On this dihydrofolate reductase from Nocardiaceae, the binder covers a surface made of short stretches of helix and the loops around them, where nonpolar side chains mix with charged ones. The binder is a helical miniprotein of 64 residues. Every structure here is a prediction, and every verdict on binding is inferred from those predictions without any measurement.

The target: MSAPREVGLIWAQSSNLKIGEAGRIPWEVPEDMARFKAVTMNHPVIMGRKTWESLPERFRPLPGRRNIVVTRNRSLEAPGAETCGGVDEALALVGDETVWIIGGGEIYRSAMPFATTLHVTEIDVEVPGDTDAPTVEGDWIKKTGDWLTSRVDGRQFRYVEYGKPTQTV

The starting binder: SKKVDELDKMRVWMMAERRARRAGLSDSQVERLQEKMMKYLEDNPYVEYEEVVEKVKEEIKKMQ

In silico complex, binder last:
């Protein structure tokens, strides 16, 4: 309660800066799938309507996590999730808890002004796609991991974490 | 080895669809593959992801 909460964004991107949403991941990196689970489990997750709808109906909501869906459609039925009209409202619903924004592109862009940490997986593949990764601008402390090789198909990937400079008095 | 949970099942469900559509399977074949894979995971709760991928490839071949 005494520390500022974290507002995290988590995504994976191709070498040509395309993002994968839950239902439209053009690569298979099981290590990143396991990392997503480890990072987000037991924390609220915020997503847009399109990301919610990309989850297969039988697997909604994502288990072990409070699911919050941002939509302008006040009539949207999202069983097992809370709905709200914007990222600012979603953050208010969360209160002081660490929270993870999980997509899609529009929601990442709306959440970026609030973000305190970014967890980015870089996948060494060029893909066709229409959804660009959010632009990372501003004063971030960047920690870039070593290139790793996925055990499934040899895909090269790495973890890049961004944090804000410490605000000490 | 971890027991397959619901998130793992969702990932397999989506991976199966992606691979099946890439292989040109129809919507009904995709659905049939997805259900086969859910049974497979239920029957093999400690299976590794790599083995699941090979099973999906095998089942797609049978449907082509």
């Amino acid at each position: 309660m005494s520390a500022p909460r974290e507002v995290g964004l988590i995504w994976a991107q191709s070498s040509n800066l395309k993002i994968g949403e839950a239902g439209r991941i053009p690569w298979e990196v099981p290590e990143d799938m396991a990392r997503f689970k480890a990072v987000t489990m037991n924390h609220p997750v915020i997503m847009g309507r399109k990301t919610w709808e990309s989850l297969p109906e039988r697997f909604r909501p994502l288990p072990g996590r409070r699911n919050i869906v941002v939509t302008r459609n006040r009539s949207l039925e999202a069983p097992g999730a809370e709905t709200c009209g914007g990222v600012d409202e979603a953050l208010a619903l969360v209160g002081d808890e660490t929270v993870w924004i999980i997509g899609g592109g529009e929601i990442y862009r709306s959440a970026m002004p609030f973000a305190t940490t970014l967890h980015v997986t870089e996948i060494d593949v060029e893909v066709p796609g229409d959804t660009d990764a959010p632009t990372v601008e501003g004063d971030w402390i960047k920690k870039t991991g070593d290139w790793l090789t996925s055990r499934v198909d040899g895909r090269q990937f790495r973890y890049v974490e961004y944090g804000k400079p410490t605000q000490t008095v | 080895s971890k027991k397959v949970d619901e998130l793992d099942k969702m990932r397999v469900w989506m991976m199966a669809e992606r691979r099946a559509r890439r292989a040109g399977l129809s919507d009904s074949q995709v659905e049939r593959l997805q259900e086969k894979m859910m049974k497979y995971l239920e029957d093999n709760p400690y299976v590794e992801y790599e083995e699941v991928v090979e099973k999906v490839k095998e089942e797609i071949k049978k449907m082509q």

The binder's first helix makes most of the contacts, reaching the target's Glu28, Met33, Lys37 and the loop from Leu55 to Leu62. Its third helix meets the target's Pro30, Arg151 and Val152. Each step makes a few substitutions in the incumbent, the best design so far, and is judged against it.

Step 1 combines M10F, R19D and E50F. In the binder's first helix, Met10 nestles among the target's Leu55, Pro56, Phe59 and Leu62, and Arg19 forms a salt bridge with the target's Glu28. Glu50, in the third helix, pairs with the target's Arg151. The combination is predicted to diminish binding sharply, and no reliable complex emerges. Two salt bridges are given up, and a rigid ring may fit poorly where methionine can bend.

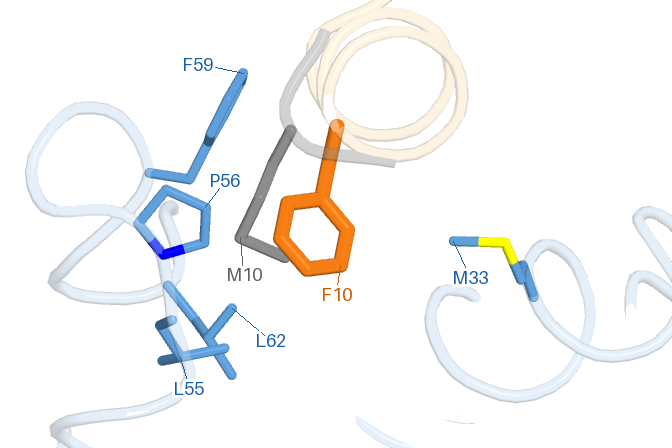
M10F beside the target's Met33, Leu55, Pro56, Phe59 and Leu62, with the old side chain gray, the new one orange and target residues blue. The close-ups each come from a single predicted structure, whose polar contacts are dashed; a bond that most other predictions lack is treated as absent in the text.

Step 2 brings R19E, R22I and Y49W. The binder's Arg19 pairs with the target's Glu28, Arg22 grazes the target's Pro26, and Tyr49 rests on the target's Pro30 and Val152. The variant scores below the incumbent, and its placement is uncertain. An acid facing Glu28 could be repelled, or tryptophan could be too bulky.

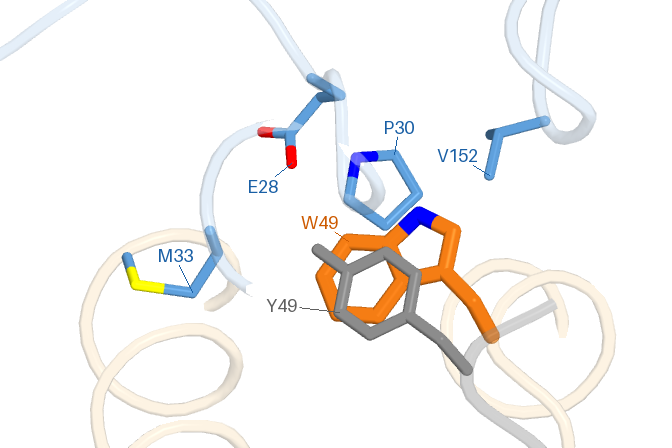
Y49W with the target's Glu28, Pro30, Met33 and Val152.

In step 3, W13L replaces a first-helix ring lying against the target's Pro56, Arg58 and Phe59, while R19L removes the bridge to Glu28. This design is far inferior by the score. There is no dependable structure to inspect, but leucine probably cannot cover the loop as a broad, flat ring does.

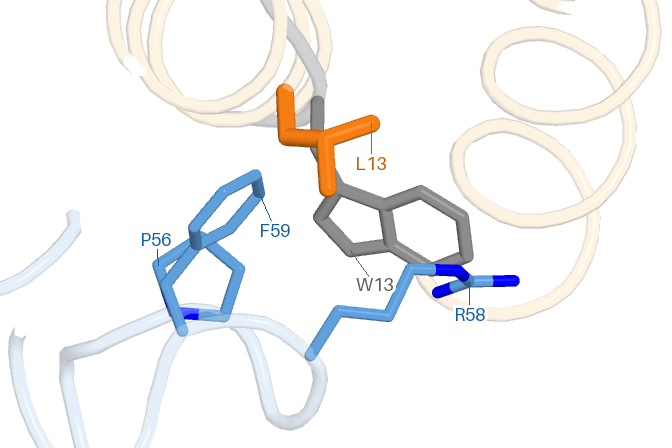
W13L with the target's Pro56, Arg58 and Phe59.

Step 4 makes K2P, M10E and E50S. The binder's Lys2 sits near the like-charged Lys37 of the target, Met10 occupies the nonpolar patch, and Glu50 pairs with the target's Arg151. Affinity is expected to fall steeply, and the binder finds no settled position. Putting a charge among leucines and a phenylalanine is a likely cost, since they cannot replace the water it sheds.

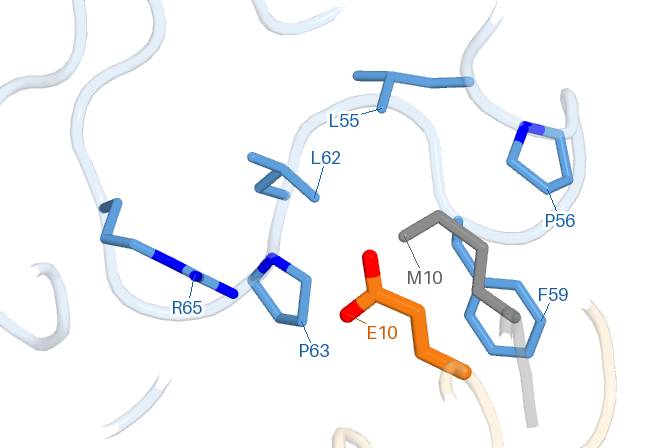
M10E amid the target's Leu55, Pro56, Phe59, Leu62, Pro63 and Arg65.

D5L, D8N and R18E make up step 5. The binder's Asp5, just before the first helix, pairs with the target's Lys37, which Asp8 only brushes. Arg18 forms a salt bridge with the target's Glu28 and a hydrogen bond to the backbone of its Ile25. The trio is predicted to be very harmful, leaving no trustworthy pose. Plausibly, charge matching suffers at both sites.

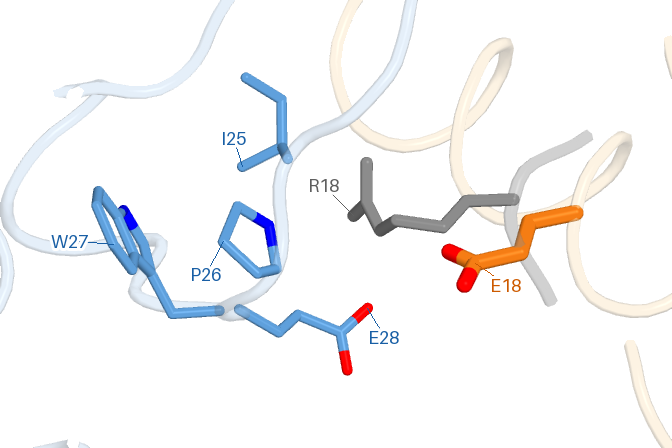
R18E near the target's Ile25, Pro26, Trp27 and Glu28.

Step 6 tries D5Q, K9W and M38Y. Asp5 is again the partner of the target's Lys37, Lys9 leans on the target's Phe59, and Met38, in the binder's second helix, skims the target's Arg58 and Phe59. The result scores far below the incumbent, with no credible docking. The lost salt bridge may matter, as may two large rings crowding one loop.

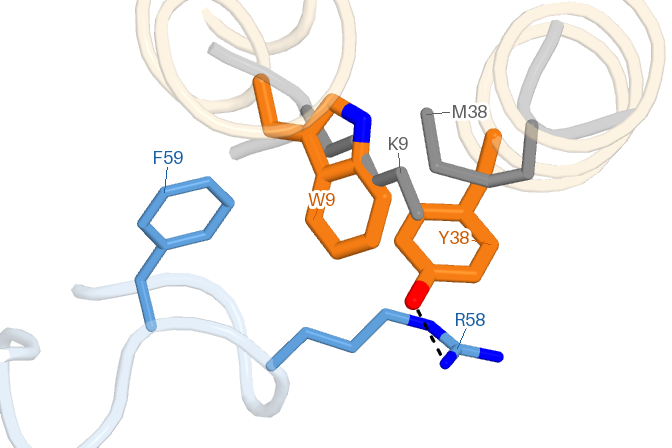
K9W and M38Y by the target's Arg58 and Phe59.

Step 7 joins E6K, R19L and V47I. The binder's Glu6 has only glancing contact with the target's Phe59 and Pro63, Arg19 pairs with Glu28, and Val47 lies in a loop off the interface. These substitutions are expected to reduce affinity. The binder's Lys6 now rests on Phe59 and Pro63, and its Tyr49 gains a hydrogen bond to Glu28, but Leu19 and Ile47 hold no lasting contact. The missing salt bridge may outweigh the gains. Because R19L still allows a complex here, W13L looks like an important part of step 3's larger drop.

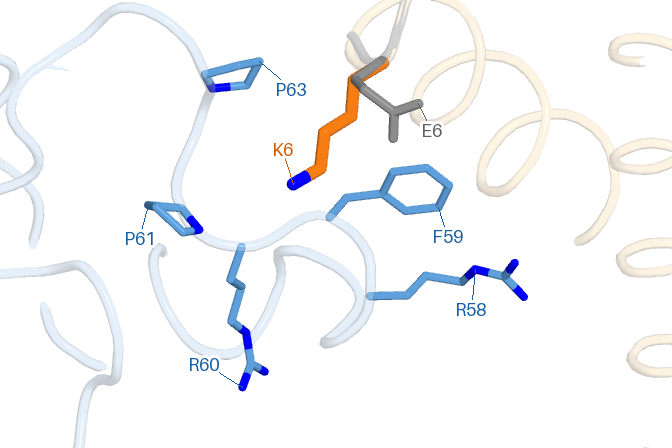
E6K beside the target's Arg58, Phe59, Arg60, Pro61 and Pro63.

Step 8 introduces V4K, R11Y and R22Q. The binder's Val4 makes no regular contact, Arg11 in the first helix lies against the target's Met33, and Arg22 grazes the target's Pro26. The set is predicted to boost binding, and this design becomes the incumbent. Tyr11 covers both Pro30 and Met33 on the target and hydrogen-bonds to the backbone of its Val29. Lys4 and Gln22 stay clear of the target, so the ring is the likeliest contributor, although it is not tested alone.

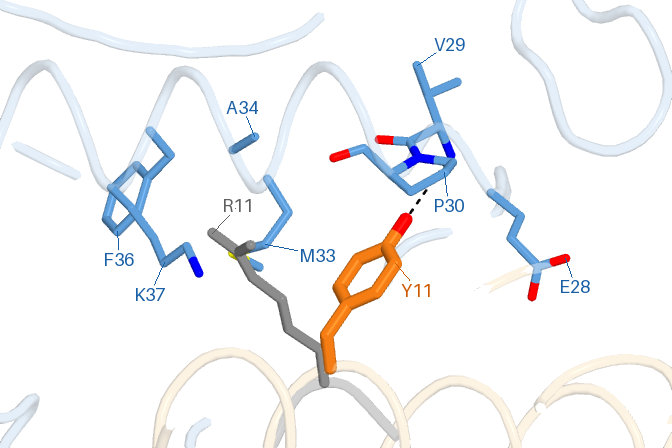
R11Y with the target's Glu28, Val29, Pro30, Met33 and Lys37.

Step 9 pairs W13D with M14I. The binder's Trp13 spans the target's Pro56, Arg58 and Phe59, and Met14 touches Pro56. By the score, the variant is inferior. Asp13 forms a salt bridge with Arg58 but leaves Pro56, and Ile14 adds contact with the target's Ile25. Meanwhile the binder's Asp5, Leu7 and Asp8 all lose the target's Lys37, Asp8 having bridged to it in the incumbent. The helix seems to shift, and the new ion pair apparently cannot make up for the ring.

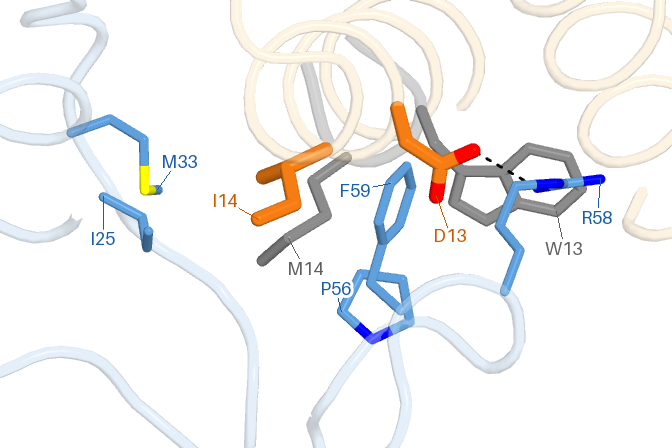
W13D and M14I with the target's Ile25, Met33, Pro56, Arg58 and Phe59.

For step 10 the substitutions are K9R, R21Y and E50Y. The binder's Lys9 touches the target's Phe59, Arg21 has no steady partner, and Glu50 pairs with the target's Arg151. They are predicted to be harmless, with no real gain, so the incumbent stays. Arg9 keeps Phe59, Tyr21 remains unengaged, and Tyr50 lies against Arg151 and hydrogen-bonds to it. A salt bridge there appears to be replaceable.

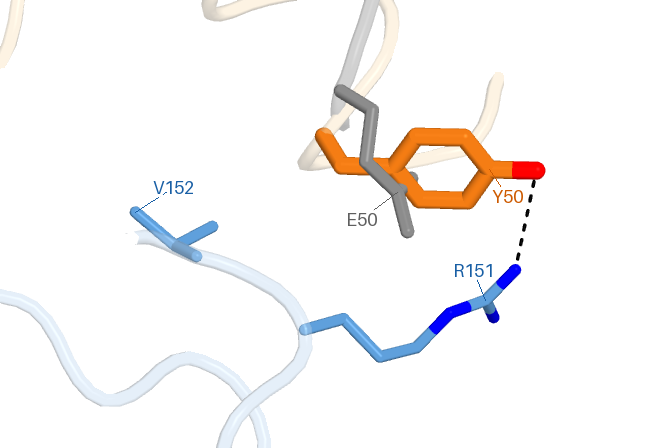
E50Y with the target's Arg151 and Val152.

Step 11 applies D8K and Y11E, altering the binder's Asp8, a partner of the target's Lys37, and Tyr11, which covers the target's Pro30 and Met33. Predicted binding diminishes greatly. Lys8 loses contact, and Glu11 abandons the nonpolar surface to pair with Lys37, while the binder's Asp5 loses its own bridge to that lysine. Charge reversal and the loss of the ring probably both hurt.

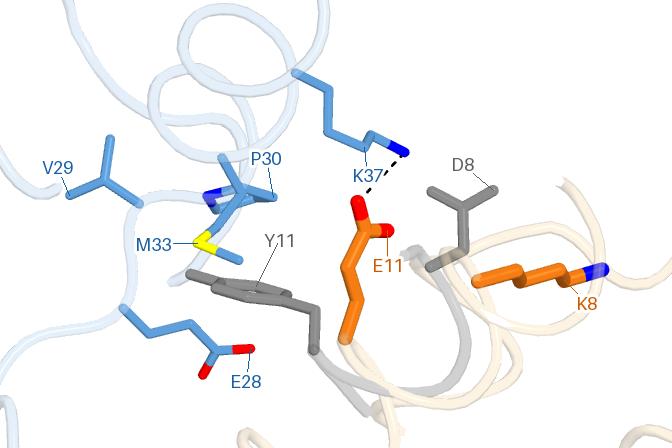
Y11E and D8K with the target's Glu28, Val29, Pro30, Met33 and Lys37.

Step 12 tests L7E and W13F. Early in the binder's first helix, Leu7 lies against the target's Lys37 and Arg65, and Trp13 sits on the Pro56 loop. The design is superior by the score and takes over as incumbent. Glu7 stays against Lys37 and adds a salt bridge with Arg65, while Phe13 keeps all of the tryptophan's partners. An acid plausibly suits two basic neighbours better than leucine does, though the smaller ring may contribute too. The binder's Tyr49 also reaches the target's Met33, while Tyr11 gives up Pro30 and its hydrogen bond, suggesting that bond is dispensable.

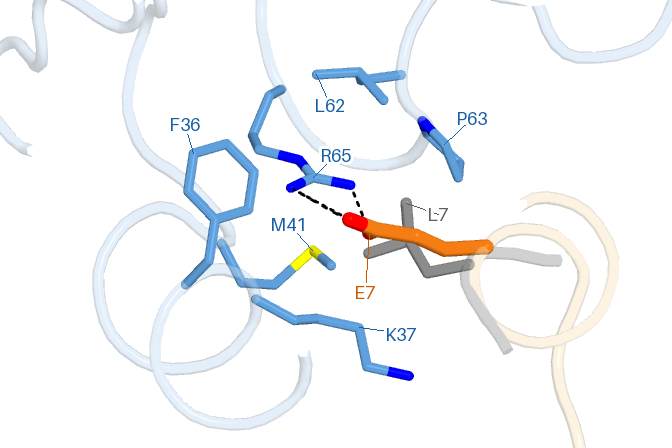
L7E among the target's Phe36, Lys37, Met41, Leu62, Pro63 and Arg65.

In step 13, D8N neutralizes a partner of the target's Lys37, and Y11L replaces the ring on the target's Met33. The pair is predicted to be harmful. Leu11 touches both Pro30 and Met33, but Asn8 drops out of the interface and the binder's Tyr49 loses Met33. Since leucine still packs, the lost salt bridge is a reasonable suspect, alongside the smaller side chain.

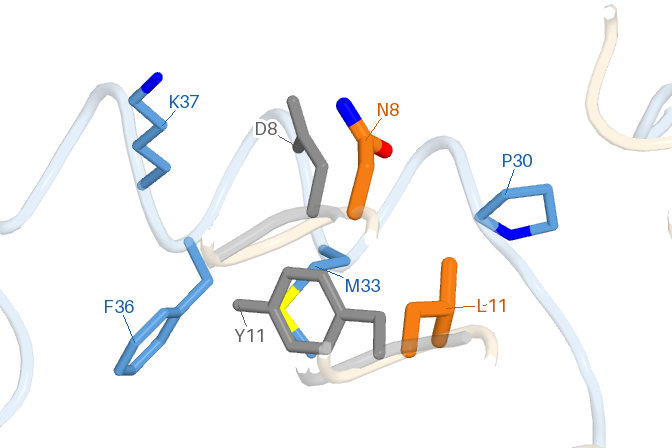
Y11L and D8N with the target's Pro30, Met33, Phe36 and Lys37.

Step 14 changes three acids through D5N, E7T and E50Y. They pair with the target's Lys37, Arg65 and Arg151, respectively. The variant scores well below the incumbent, by a wide margin. None of the new residues keeps a stable contact. E50Y was tolerated in step 10, which points toward the two acids near the start of the binder.

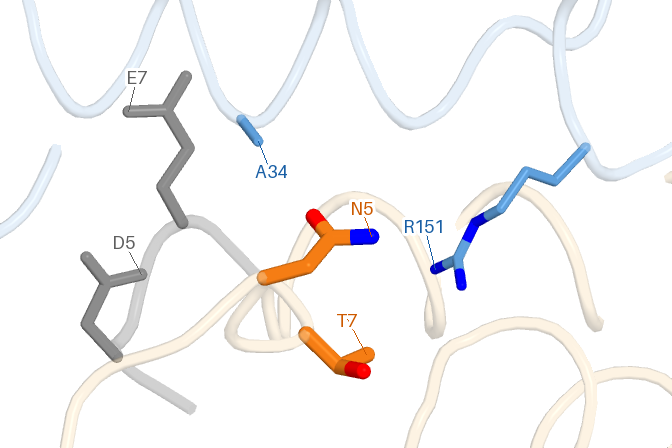
E7T and D5N, with the old binder laid onto the new pose, and the target's Ala34 and Arg151.

Step 15 combines D5N, E6V and F13S. The binder's Asp5 pairs with the target's Lys37, Glu6 brushes the target's Phe59, and Phe13 covers Pro56, Arg58 and Phe59. A large reduction in affinity is expected. Val6 settles against Phe59, but Asn5 hardly reaches Lys37 and Ser13 retains only Phe59. Losing a salt bridge and most of the ring's coverage together likely explains it.

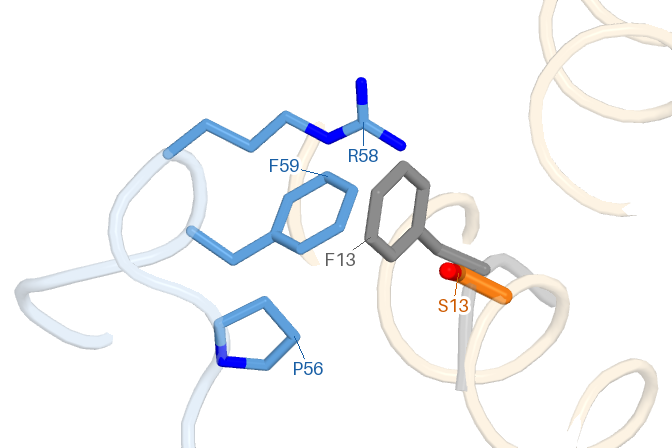
F13S with the target's Pro56, Arg58 and Phe59.

S1M, A16V and Q22K, in step 16, alter binder residues with no persistent target contact. The design scores level with the incumbent and does not replace it. The new side chains make no steady contact either, which fits the neutral result.

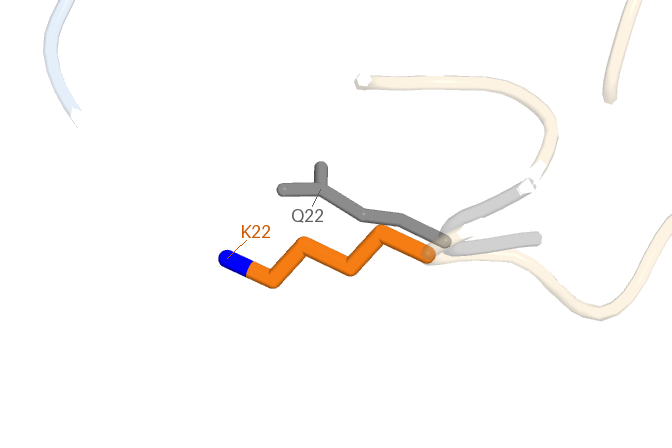
Q22K, with no target residue close enough to be drawn.

Step 17 makes E7D, Y11F and F13Y. The binder's Glu7 bridges to the target's Arg65, Tyr11 touches Met33, and Phe13 lies on the Pro56 loop. These are predicted to be harmless but no more, and the incumbent stands. Asp7 keeps the bridge, Phe11 spreads over the target's Glu28, Val29, Pro30 and Met33, and Tyr13 preserves the loop contacts. The class of side chain seems to matter more than its exact identity.

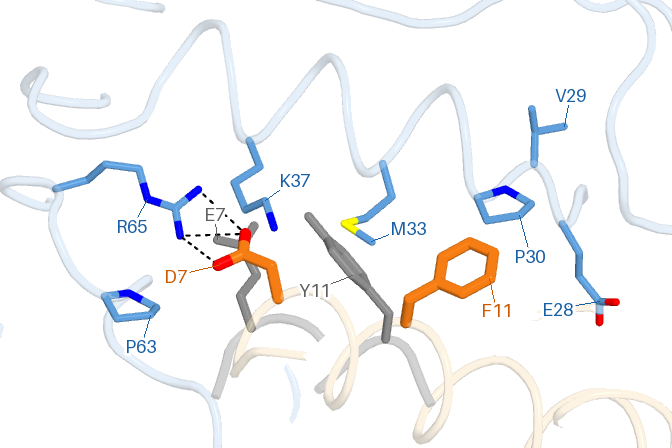
E7D and Y11F with the target's Glu28, Val29, Pro30, Met33, Lys37, Pro63 and Arg65.

Step 18 brings E7A, R18P and M38L. The binder's Glu7 and Arg18 pair with the target's Arg65 and Glu28, while Met38 skims its Arg58 and Phe59. The changes are predicted to diminish binding severely. Ala7 still touches the target's Lys37 and Leu38 meets Arg58, but both salt bridges vanish, and the binder's Met10 loses the target's Leu55. Proline, unable to donate a backbone hydrogen bond, may also distort the helix.

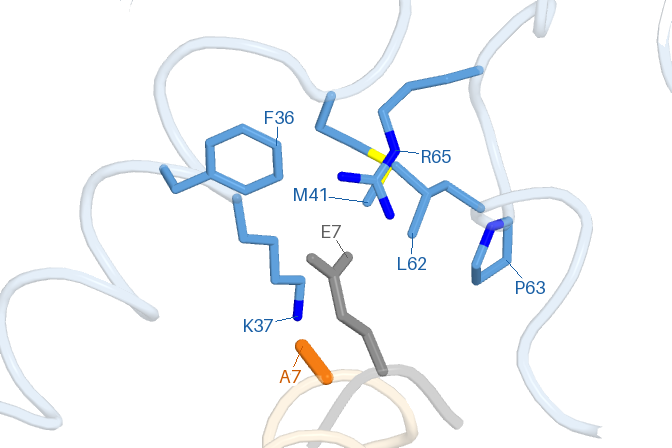
E7A near the target's Phe36, Lys37, Met41, Leu62, Pro63 and Arg65.

The best design overall comes from step 12 and carries V4K, L7E, R11Y, W13F and R22Q. It is far superior to the start by the score, and its interface is predicted with confidence.

Its sequence: SKKKDEEDKMYVFMMAERRARQAGLSDSQVERLQEKMMKYLEDNPYVEYEEVVEKVKEEIKKMQ

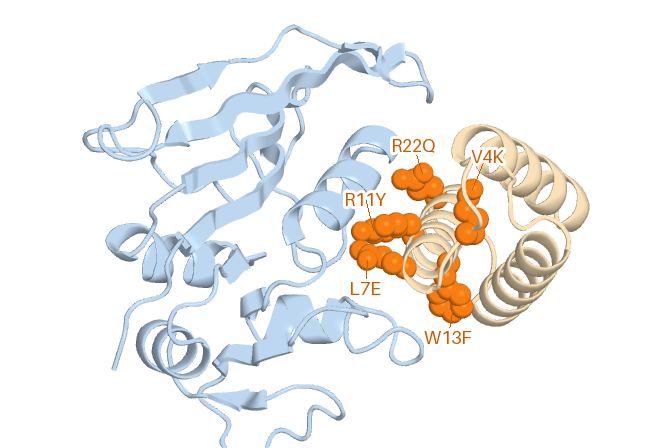
The final complex, with the target pale blue, the binder pale orange and the side chains that differ from the start as orange spheres.

The predictions favor a first helix with a nonpolar middle and matched charges at either end, though substitutions always came in groups, so each preference is an inference. In the middle, they favor methionine at binder position 10 against the target's Leu55, Pro56, Phe59 and Leu62, an aromatic at 13 over Pro56, Arg58 and Phe59, and tyrosine or phenylalanine at 11 on Met33. At one end they favor acids at 5, 7 and 8, facing the target's Lys37 and Arg65, and at the other arginines at 18 and 19, facing its Glu28. On the binder's third helix, Tyr49 covers the target's Pro30, Met33 and Val152, and glutamate or tyrosine at 50 can meet Arg151. They disfavor neutralizing or reversing the first helix's paired charges, placing acids at 10 or 11, giving up the ring at 13, and putting proline in that helix.